How do you get an antibody to hold a surface where charged side chains sit right beside tyrosine rings, and where a short glycine and alanine loop offers little but backbone? That is the problem at this mostly helical site on a YozE family protein from Ruminococcus sp. Every structure and binding outcome here is a computer prediction, and none has been measured.

The target: MMTTTHKSPGGFYAWMMENYLNAQNRFADLARDMYEDYCFPHEDDYDAIYDYLVYDCGAATACIAVFRECWKMYQEAYAYA

The starting antibody Fv: VH: EVQLVQSGAEVKKPGASVKVSCKASGYTFTKYALYWVRQAPGQGLEWIGEIDPKNGETNFNEKFKSRATLTVDTSTSTAYLELSSLRSEDTAVYYCARLGKDNYWGQGTLVTVSS VL: DIQMTQSPSSLSASVGDRVTITCKASQNVRNILAWFQQKPGKAPKGLIRSASKLLSGVPSRFSGSGSGTDFTLTISSLQPEDFATYYCQQHYIDTLTFGQGTKVEIK

Predicted structure:
Amino acid sequence: MMTTTHKSPGGFYAWMMENYLNAQNRFADLARDMYEDYCFPHEDDYDAIYDYLVYDCGAATACIAVFRECWKMYQEAYAYA
Amino acid sequence: EVQLVQSGAEVKKPGASVKVSCKASGYTFTKYALYWVRQAPGQGLEWIGEIDPKNGETNFNEKFKSRATLTVDTSTSTAYLELSSLRSEDTAVYYCARLGKDNYWGQGTLVTVSS
Amino acid sequence: DIQMTQSPSSLSASVGDRVTITCKASQNVRNILAWFQQKPGKAPKGLIRSASKLLSGVPSRFSGSGSGTDFTLTISSLQPEDFATYYCQQHYIDTLTFGQGTKVEIK
Repeated sequence: MMTTTHKSPGGFYAWMMENYLNAQNRFADLARDMYEDYCFPHEDDYDAIYDYLVYDCGAATACIAVFRECWKMYQEAYAYA
Repeated sequence: EVQLVQSGAEVKKPGASVKVSCKASGYTFTKYALYWVRQAPGQGLEWIGEIDPKNGETNFNEKFKSRATLTVDTSTSTAYLELSSLRSEDTAVYYCARLGKDNYWGQGTLVTVSS
Repeated sequence: DIQMTQSPSSLSASVGDRVTITCKASQNVRNILAWFQQKPGKAPKGLIRSASKLLSGVPSRFSGSGSGTDFTLTISSLQPEDFATYYCQQHYIDTLTFGQGTKVEIK
């Protein structure tokens, strides 16, 4: 199980802001895109975010893959291990 | 207005290569993925692959991965599909498209492969 | 790979008829399913995204339903301009796959 020193009661969106908004990596690129997009879904709902990326953003597969990696890390941070 | 304008029809012999261009206008070229789809005569739509114009990253239908190359030139807002080792079954109309909640398709490029 | 199977492959109908086309995915694609219309000699035109969301400018006689593996496109009252071939398309994970198409012809 993953042990992390941070938690985010505001779901995936808040977790990304807390952990990656000011980082210097490809996950931070997604976090900054999310921050700058005031329409980005704040619901803690993988399928809603996925649908938004595919249809509202027309995002390339690589960007969607980064989202999936971030979501997995988010789930592991809060996993019931 | 969003437009995708493709290069003209091509006639090729088996074993040759073809390069189809797709010039985009009316939007920020690097913001959206571009998709390539073909349609053989009397047949359905077949996805070839996609490219992210921001960084050149591609994803392909396994069927085409060994023979297809997708590139972009961001200075001219133009995407390219190159298909090598052509066979008669590659005869088709080739489309570029920007897909999502809004869908924009090029006019199609007929590629005919005949001996 | 995800395979998309449409039923029927073709159908004949009259103006005013209710037309139903189905699309079955070989695995769960959630609601990431689009429908396209194509007339001979033209590029496809988008109708529906996210299984049930009508695209801008698409007449309200078109509707979509379903999730997971089983999806339906319905035309409530067929019009002369609706004689075309219809494709479902999934874009859920890593691939983009079209159904084989359903041709709607005049009876």

Binder residues are marked HC for the heavy chain or LC for the light chain, and unmarked residues are the target's. Numbering runs sequentially along each chain and follows no antibody scheme.

In the starting model, the HC meets the loop and the next helix, from Gly58 to Thr61, and also reaches Tyr55, Asp56 and Cys57. The LC lies along the helix carrying Tyr50 and Tyr55 and pairs charges with Asp47, Asp51, Asp56 and Arg68. Each step starts from the best design so far and is compared with it.

With LC Ile32 to Ser, the binder is predicted to grip the target worse. This CDR-L1 isoleucine rests against Tyr50, Asp51, Val54 and Tyr55. A small polar serine probably cannot cover that largely nonpolar patch, though the variant has no reliable bound structure to check. The isoleucine stays.

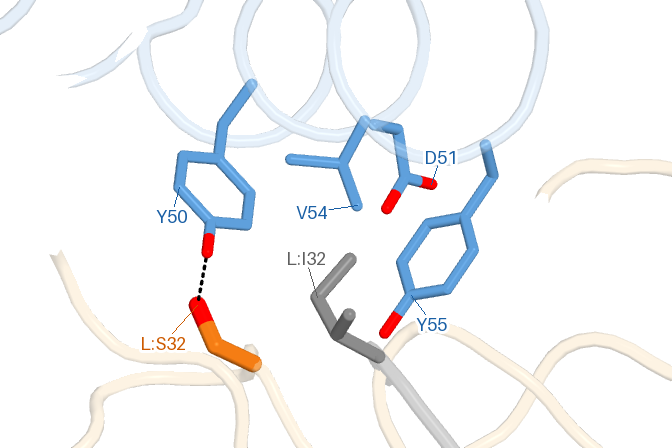
LC Ile32 to Ser, with the old side chain in gray, the new one in orange, and target Tyr50, Asp51, Val54 and Tyr55 in blue. Only one of the repeated predictions is pictured each time, with dashes for its possible hydrogen bonds; the text follows the consensus of the predictions, so the two can differ.

For HC Lys101 to Leu, the predicted outcome is a loss of affinity. The lysine, in CDR-H3, lies against Tyr55 and Asp56, and its backbone hydrogen bonds to that of Tyr55. The leucine variant cannot be placed with confidence. Removing a positive charge beside Asp56 is a plausible cost, and the change is dropped.

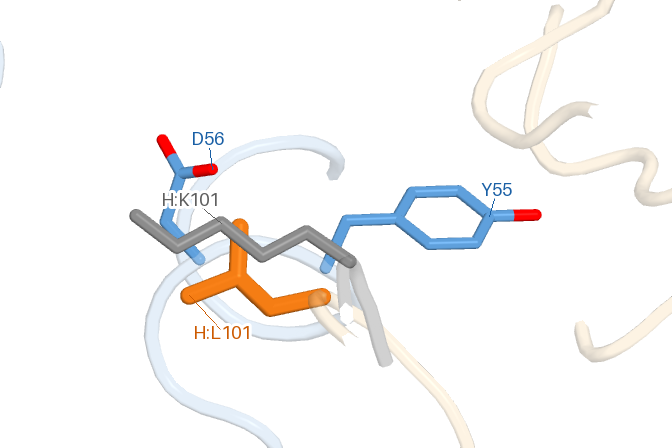
HC Lys101 to Leu, overlaid on the earlier design's pose, with target Tyr55 and Asp56.

Changing HC Gly100 to Arg and LC Ser50 to Thr leaves the modelled hold looser. The CDR-H3 glycine only grazes Val54 and Tyr55, while the CDR-L2 serine hydrogen bonds to Asp51. Arginine may crowd the interface, or threonine's methyl may disturb that bond, but there is no dependable pose to decide between them. Neither is kept.

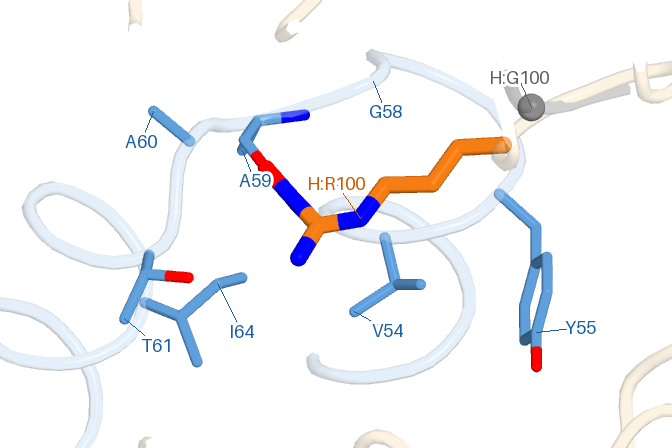
HC Gly100 to Arg, with target Val54, Tyr55, Gly58 through Thr61, and Ile64.

The binder bearing LC Leu96 to Trp is predicted to stick better than the best design so far. Neither residue makes lasting contact with the target from this CDR-L3 position, so the effect looks indirect, perhaps through the larger ring reshaping the packing between HC and LC. HC Tyr32 shifts from Cys57 to Gly58, HC Asn59 gains a hydrogen bond to Thr61, and LC Asn31 meets Asp47, while HC Lys101 and LC Ile32 stop packing against Tyr55. The tryptophan is carried forward.

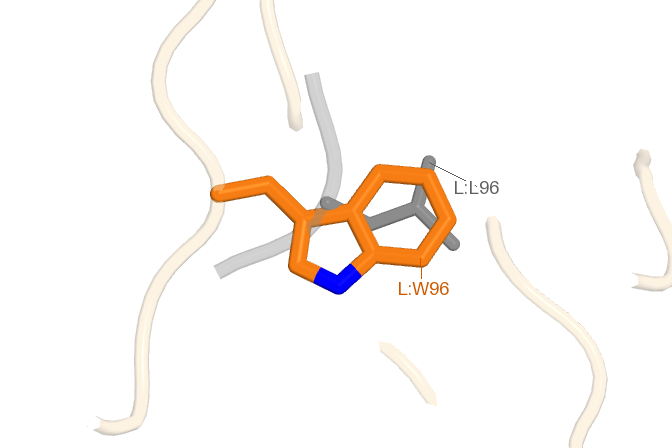
LC Leu96 to Trp, with no target residue near enough to be drawn.

When HC Tyr32 to Phe is applied, binding is expected to strengthen. The CDR-H1 tyrosine leans on Gly58, whereas phenylalanine spreads across Asp56, Cys57 and Gly58. Without a hydroxyl that needs water or a bonding partner, the ring can presumably settle closer to the end of the helix. This change is kept too.

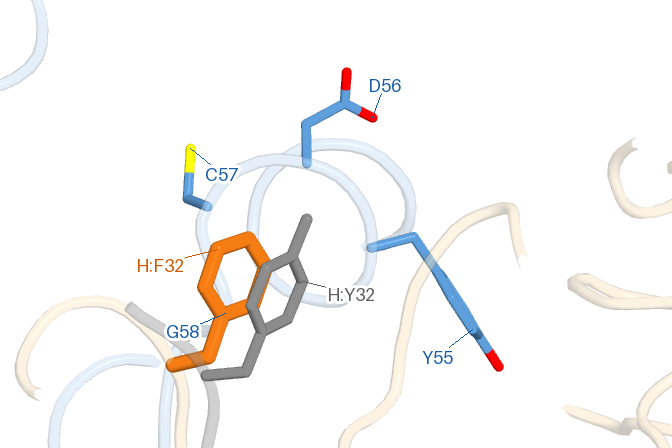
HC Tyr32 to Phe, with target Tyr55, Asp56, Cys57 and Gly58.

With HC Tyr35 to Leu and LC Ile32 to Leu, the computed grip is far worse. The CDR-H1 tyrosine just brushes Ala59, and the isoleucine now sits against Tyr50. The variant gives no trustworthy pose, so either the lost ring or the shifted side chain branch could be responsible. Both changes are discarded.

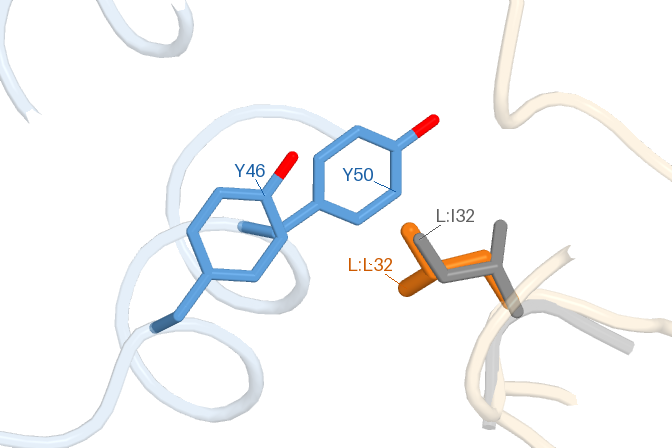
LC Ile32 to Leu, with target Tyr46 and Tyr50.

For HC Tyr35 to Phe on its own, the prediction is lower affinity. The light touch on Ala59 gives way to no consistent contact, and LC His91 loses a hydrogen bond to Tyr55. Only the hydroxyl has been removed, which suggests that it does useful work here despite the slight contact. The tyrosine stays.

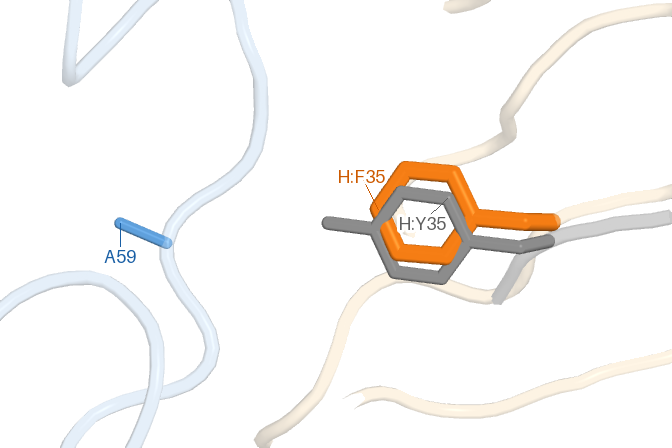
HC Tyr35 to Phe, with target Ala59.

Changing LC Tyr92 to Gly and LC Ile93 to Asp leaves the predicted hold tighter. In CDR-L3, a tyrosine that hardly reaches Tyr46 becomes a glycine whose backbone hydrogen bonds to Arg68. The isoleucine lies against Arg68, while the aspartate only skims it. Extra flexibility and a negative charge near the arginine could both help, and this step cannot separate them. The bond from LC His91 to Tyr55 goes here as well, so it seems dispensable. Both changes are kept.

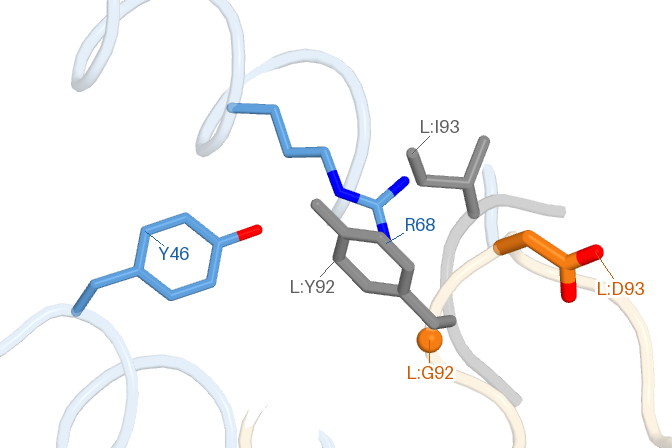
LC Tyr92 to Gly and LC Ile93 to Asp, with target Tyr46 and Arg68.

The binder bearing HC Gly100 to Val is predicted to stick far worse than the best design so far. The glycine makes only glancing contact with Tyr55, and the valine variant finds no convincing pose. There may be no room for a side chain, or the loop may need backbone angles that favor glycine. Either would also fit the earlier arginine result. Glycine stays.

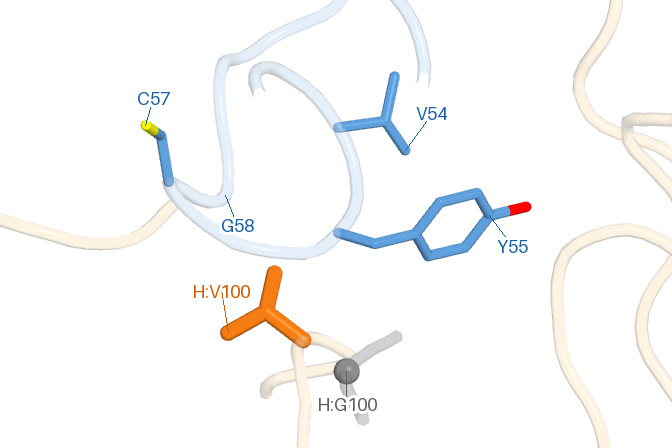
HC Gly100 to Val, with target Val54, Tyr55, Cys57 and Gly58.

When LC Asn31 to Arg is applied along with LC Trp96 to Leu, binding is expected to weaken sharply. The CDR-L1 asparagine rests on Asp47, the tryptophan still has no stable target contact, and the new complex is too uncertain to read. Undoing the earlier tryptophan gain probably contributes, but the arginine's share is unknown. Neither change is kept.

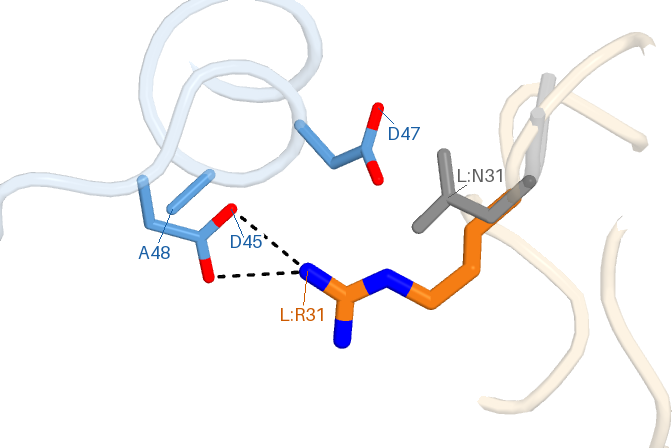
LC Asn31 to Arg, with target Asp45, Asp47 and Ala48.

With HC Phe32 to Thr, the modelled grip is far worse. Threonine reaches only Gly58, where the ring also covers Asp56 and Cys57. HC Lys101 loses a salt bridge to Asp56, HC Leu99 comes off Tyr55, and LC Asn31 leaves Asp47. A regained backbone bond from HC Lys101 to Tyr55, and packing of LC Ile32 against Asp51 and Val54, apparently do not compensate. The ring may help seat the neighboring loops, and it stays.

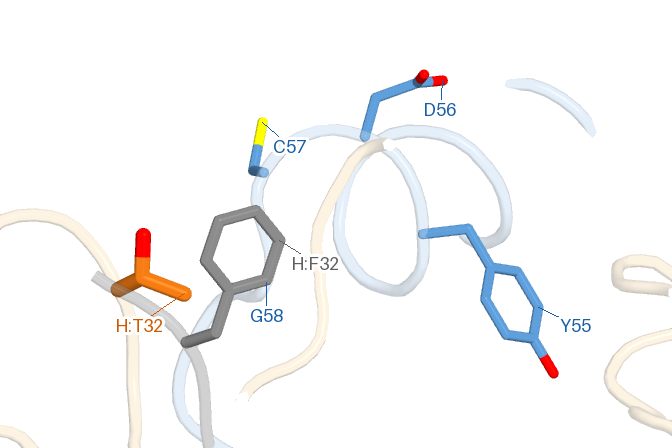
HC Phe32 to Thr, with target Tyr55, Asp56, Cys57 and Gly58.

For HC Glu57 to Leu with LC Arg30 to Tyr, the predicted outcome is a large loss of affinity. The CDR-H2 glutamate scarcely meets Ala62, and leucine finds no regular partner. In CDR-L1, tyrosine keeps the arginine's contact with Tyr46 but loses its packing and salt bridge with Asp47. Nearby contacts reshuffle, with Thr61 hydrogen bonding to LC His91 in place of HC Asn59. The broken charge pair is the likeliest cause, though it is not tested alone. Both changes are dropped.

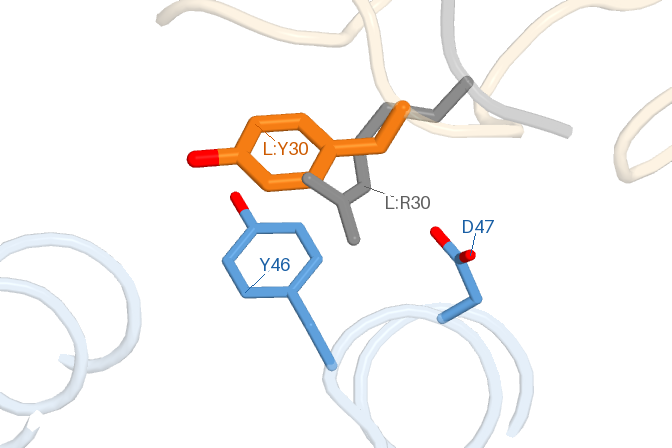
LC Arg30 to Tyr, with target Tyr46 and Asp47.

HC Leu99 to Ile leaves the computed hold looser. This CDR-H3 leucine covers Val54 and Tyr55, while isoleucine keeps only Tyr55. HC Lys101 gains contact with Tyr55 and Asp56, but HC Phe32 slips off Asp56. Branching closer to the backbone seems to fit this patch less well, so leucine is retained.

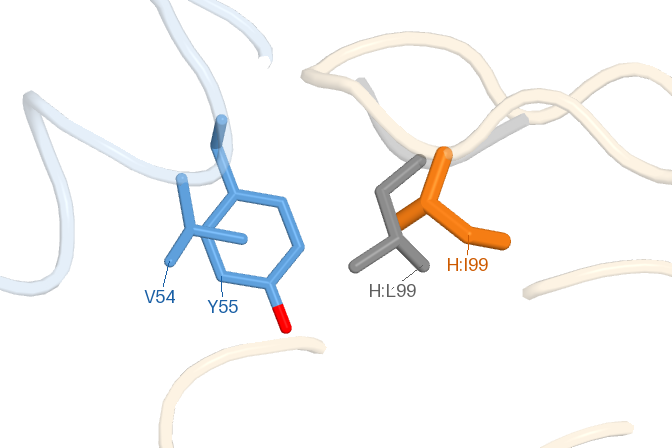
HC Leu99 to Ile, with target Val54 and Tyr55.

The binder bearing HC Glu50 to Asp is predicted to stick better than the best design so far. From CDR-H2, both acids hydrogen bond to the backbone and side chain of Thr61, but aspartate also nestles against it. HC Tyr35 gains a hydrogen bond to the Ala59 backbone, LC Ile32 meets Tyr46, and LC His91 meets Thr61. In exchange, HC Phe32 leaves Asp56, HC Asp52 leaves Ala60, and LC His91 loses its backbone bond to Tyr50. The shorter acid probably lets the start of this helix sit closer, and it is carried forward.

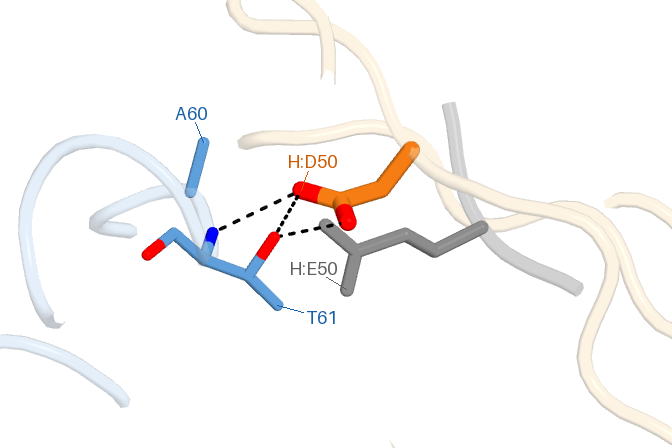
HC Glu50 to Asp, with target Ala60 and Thr61.

When HC Lys31 to Asn is applied, binding is expected to stay about the same. The CDR-H1 lysine only brushes Asp56, Cys57 and Gly58, and asparagine does likewise with Cys57 and Gly58. A positive charge that is merely near Asp56 seems to add little. The change is not adopted.

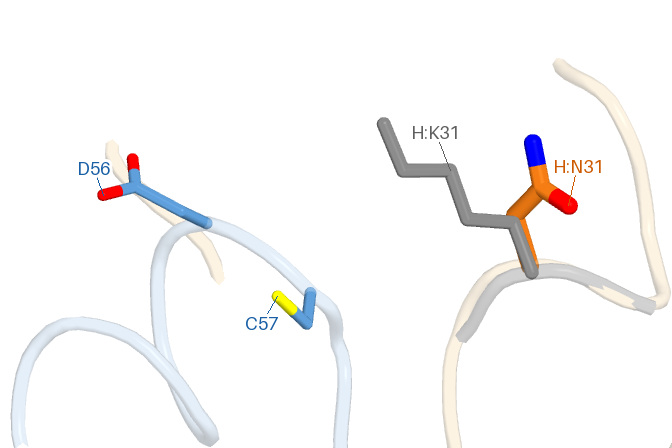
HC Lys31 to Asn, with target Asp56 and Cys57.

With HC Lys31 to Val, the predicted grip is also about the same. Valine loses the faint contact with Asp56 and still grazes Cys57 and Gly58. Charged, polar and nonpolar residues fare alike, as you might expect at the rim of an interface, and lysine stays.

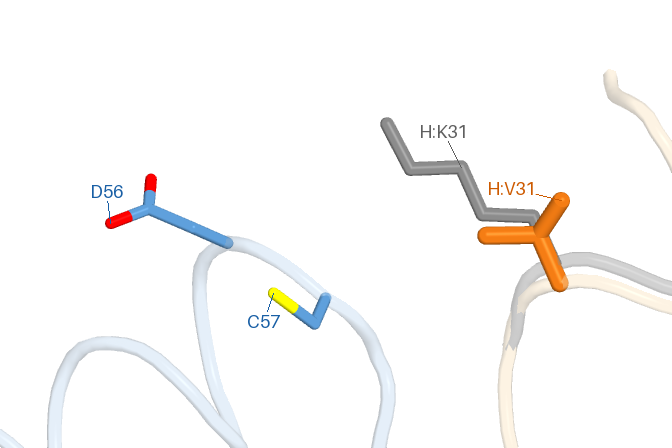
HC Lys31 to Val, with target Asp56 and Cys57.

The best design overall carries HC Tyr32 to Phe, HC Glu50 to Asp, LC Tyr92 to Gly, LC Ile93 to Asp and LC Leu96 to Trp. It is predicted to bind far better than the start, with a confidently modelled interface.

Its sequence: VH: EVQLVQSGAEVKKPGASVKVSCKASGYTFTKFALYWVRQAPGQGLEWIGDIDPKNGETNFNEKFKSRATLTVDTSTSTAYLELSSLRSEDTAVYYCARLGKDNYWGQGTLVTVSS VL: DIQMTQSPSSLSASVGDRVTITCKASQNVRNILAWFQQKPGKAPKGLIRSASKLLSGVPSRFSGSGSGTDFTLTISSLQPEDFATYYCQQHGDDTWTFGQGTKVEIK

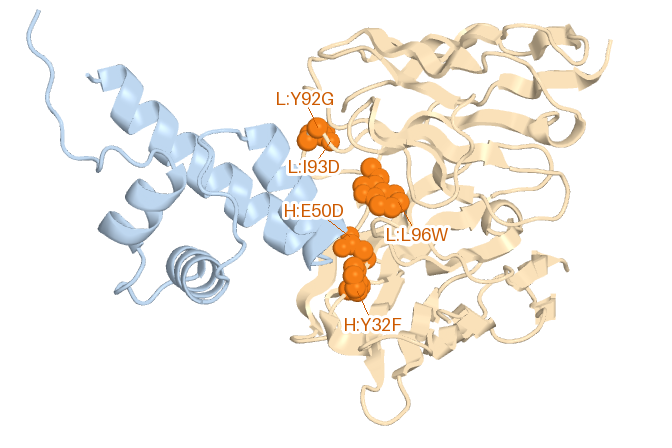
The whole final complex, with the target in pale blue, the binder in pale orange, and side chains that differ from the start as orange spheres.

So what does this target want? The predictions favor directly paired charges: LC Arg30 with Asp47, LC Arg49 and LC Lys53 with Asp51, HC Lys101 with Asp56, and LC Asp94 with Arg68. They favor aliphatic cover for the tyrosines, with LC Ile32 on Tyr46 and Tyr50 and HC Leu99 on Tyr55, while LC His91 spans Tyr50, Thr61 and Ile64.

Around the target's loop, they favor a nonpolar ring at HC 32, hydrogen bonds to the exposed backbone from HC Ala33 and HC Tyr35, and a short acid at HC 50 that joins HC Asn59 on Thr61. In CDR-L3 they prefer glycine and aspartate at LC 92 and 93, tested only as a pair, and tryptophan at LC 96 even without direct contact.

HC 31 tolerates the changes tried. The predictions argue against adding a side chain at HC Gly100, removing the ring of HC Phe32 or the hydroxyl of HC Tyr35, making LC Ile32 small and polar, or moving the branch of HC Leu99. They also disfavor giving up the positive side chain at HC Lys101 and, less certainly, at LC Arg30.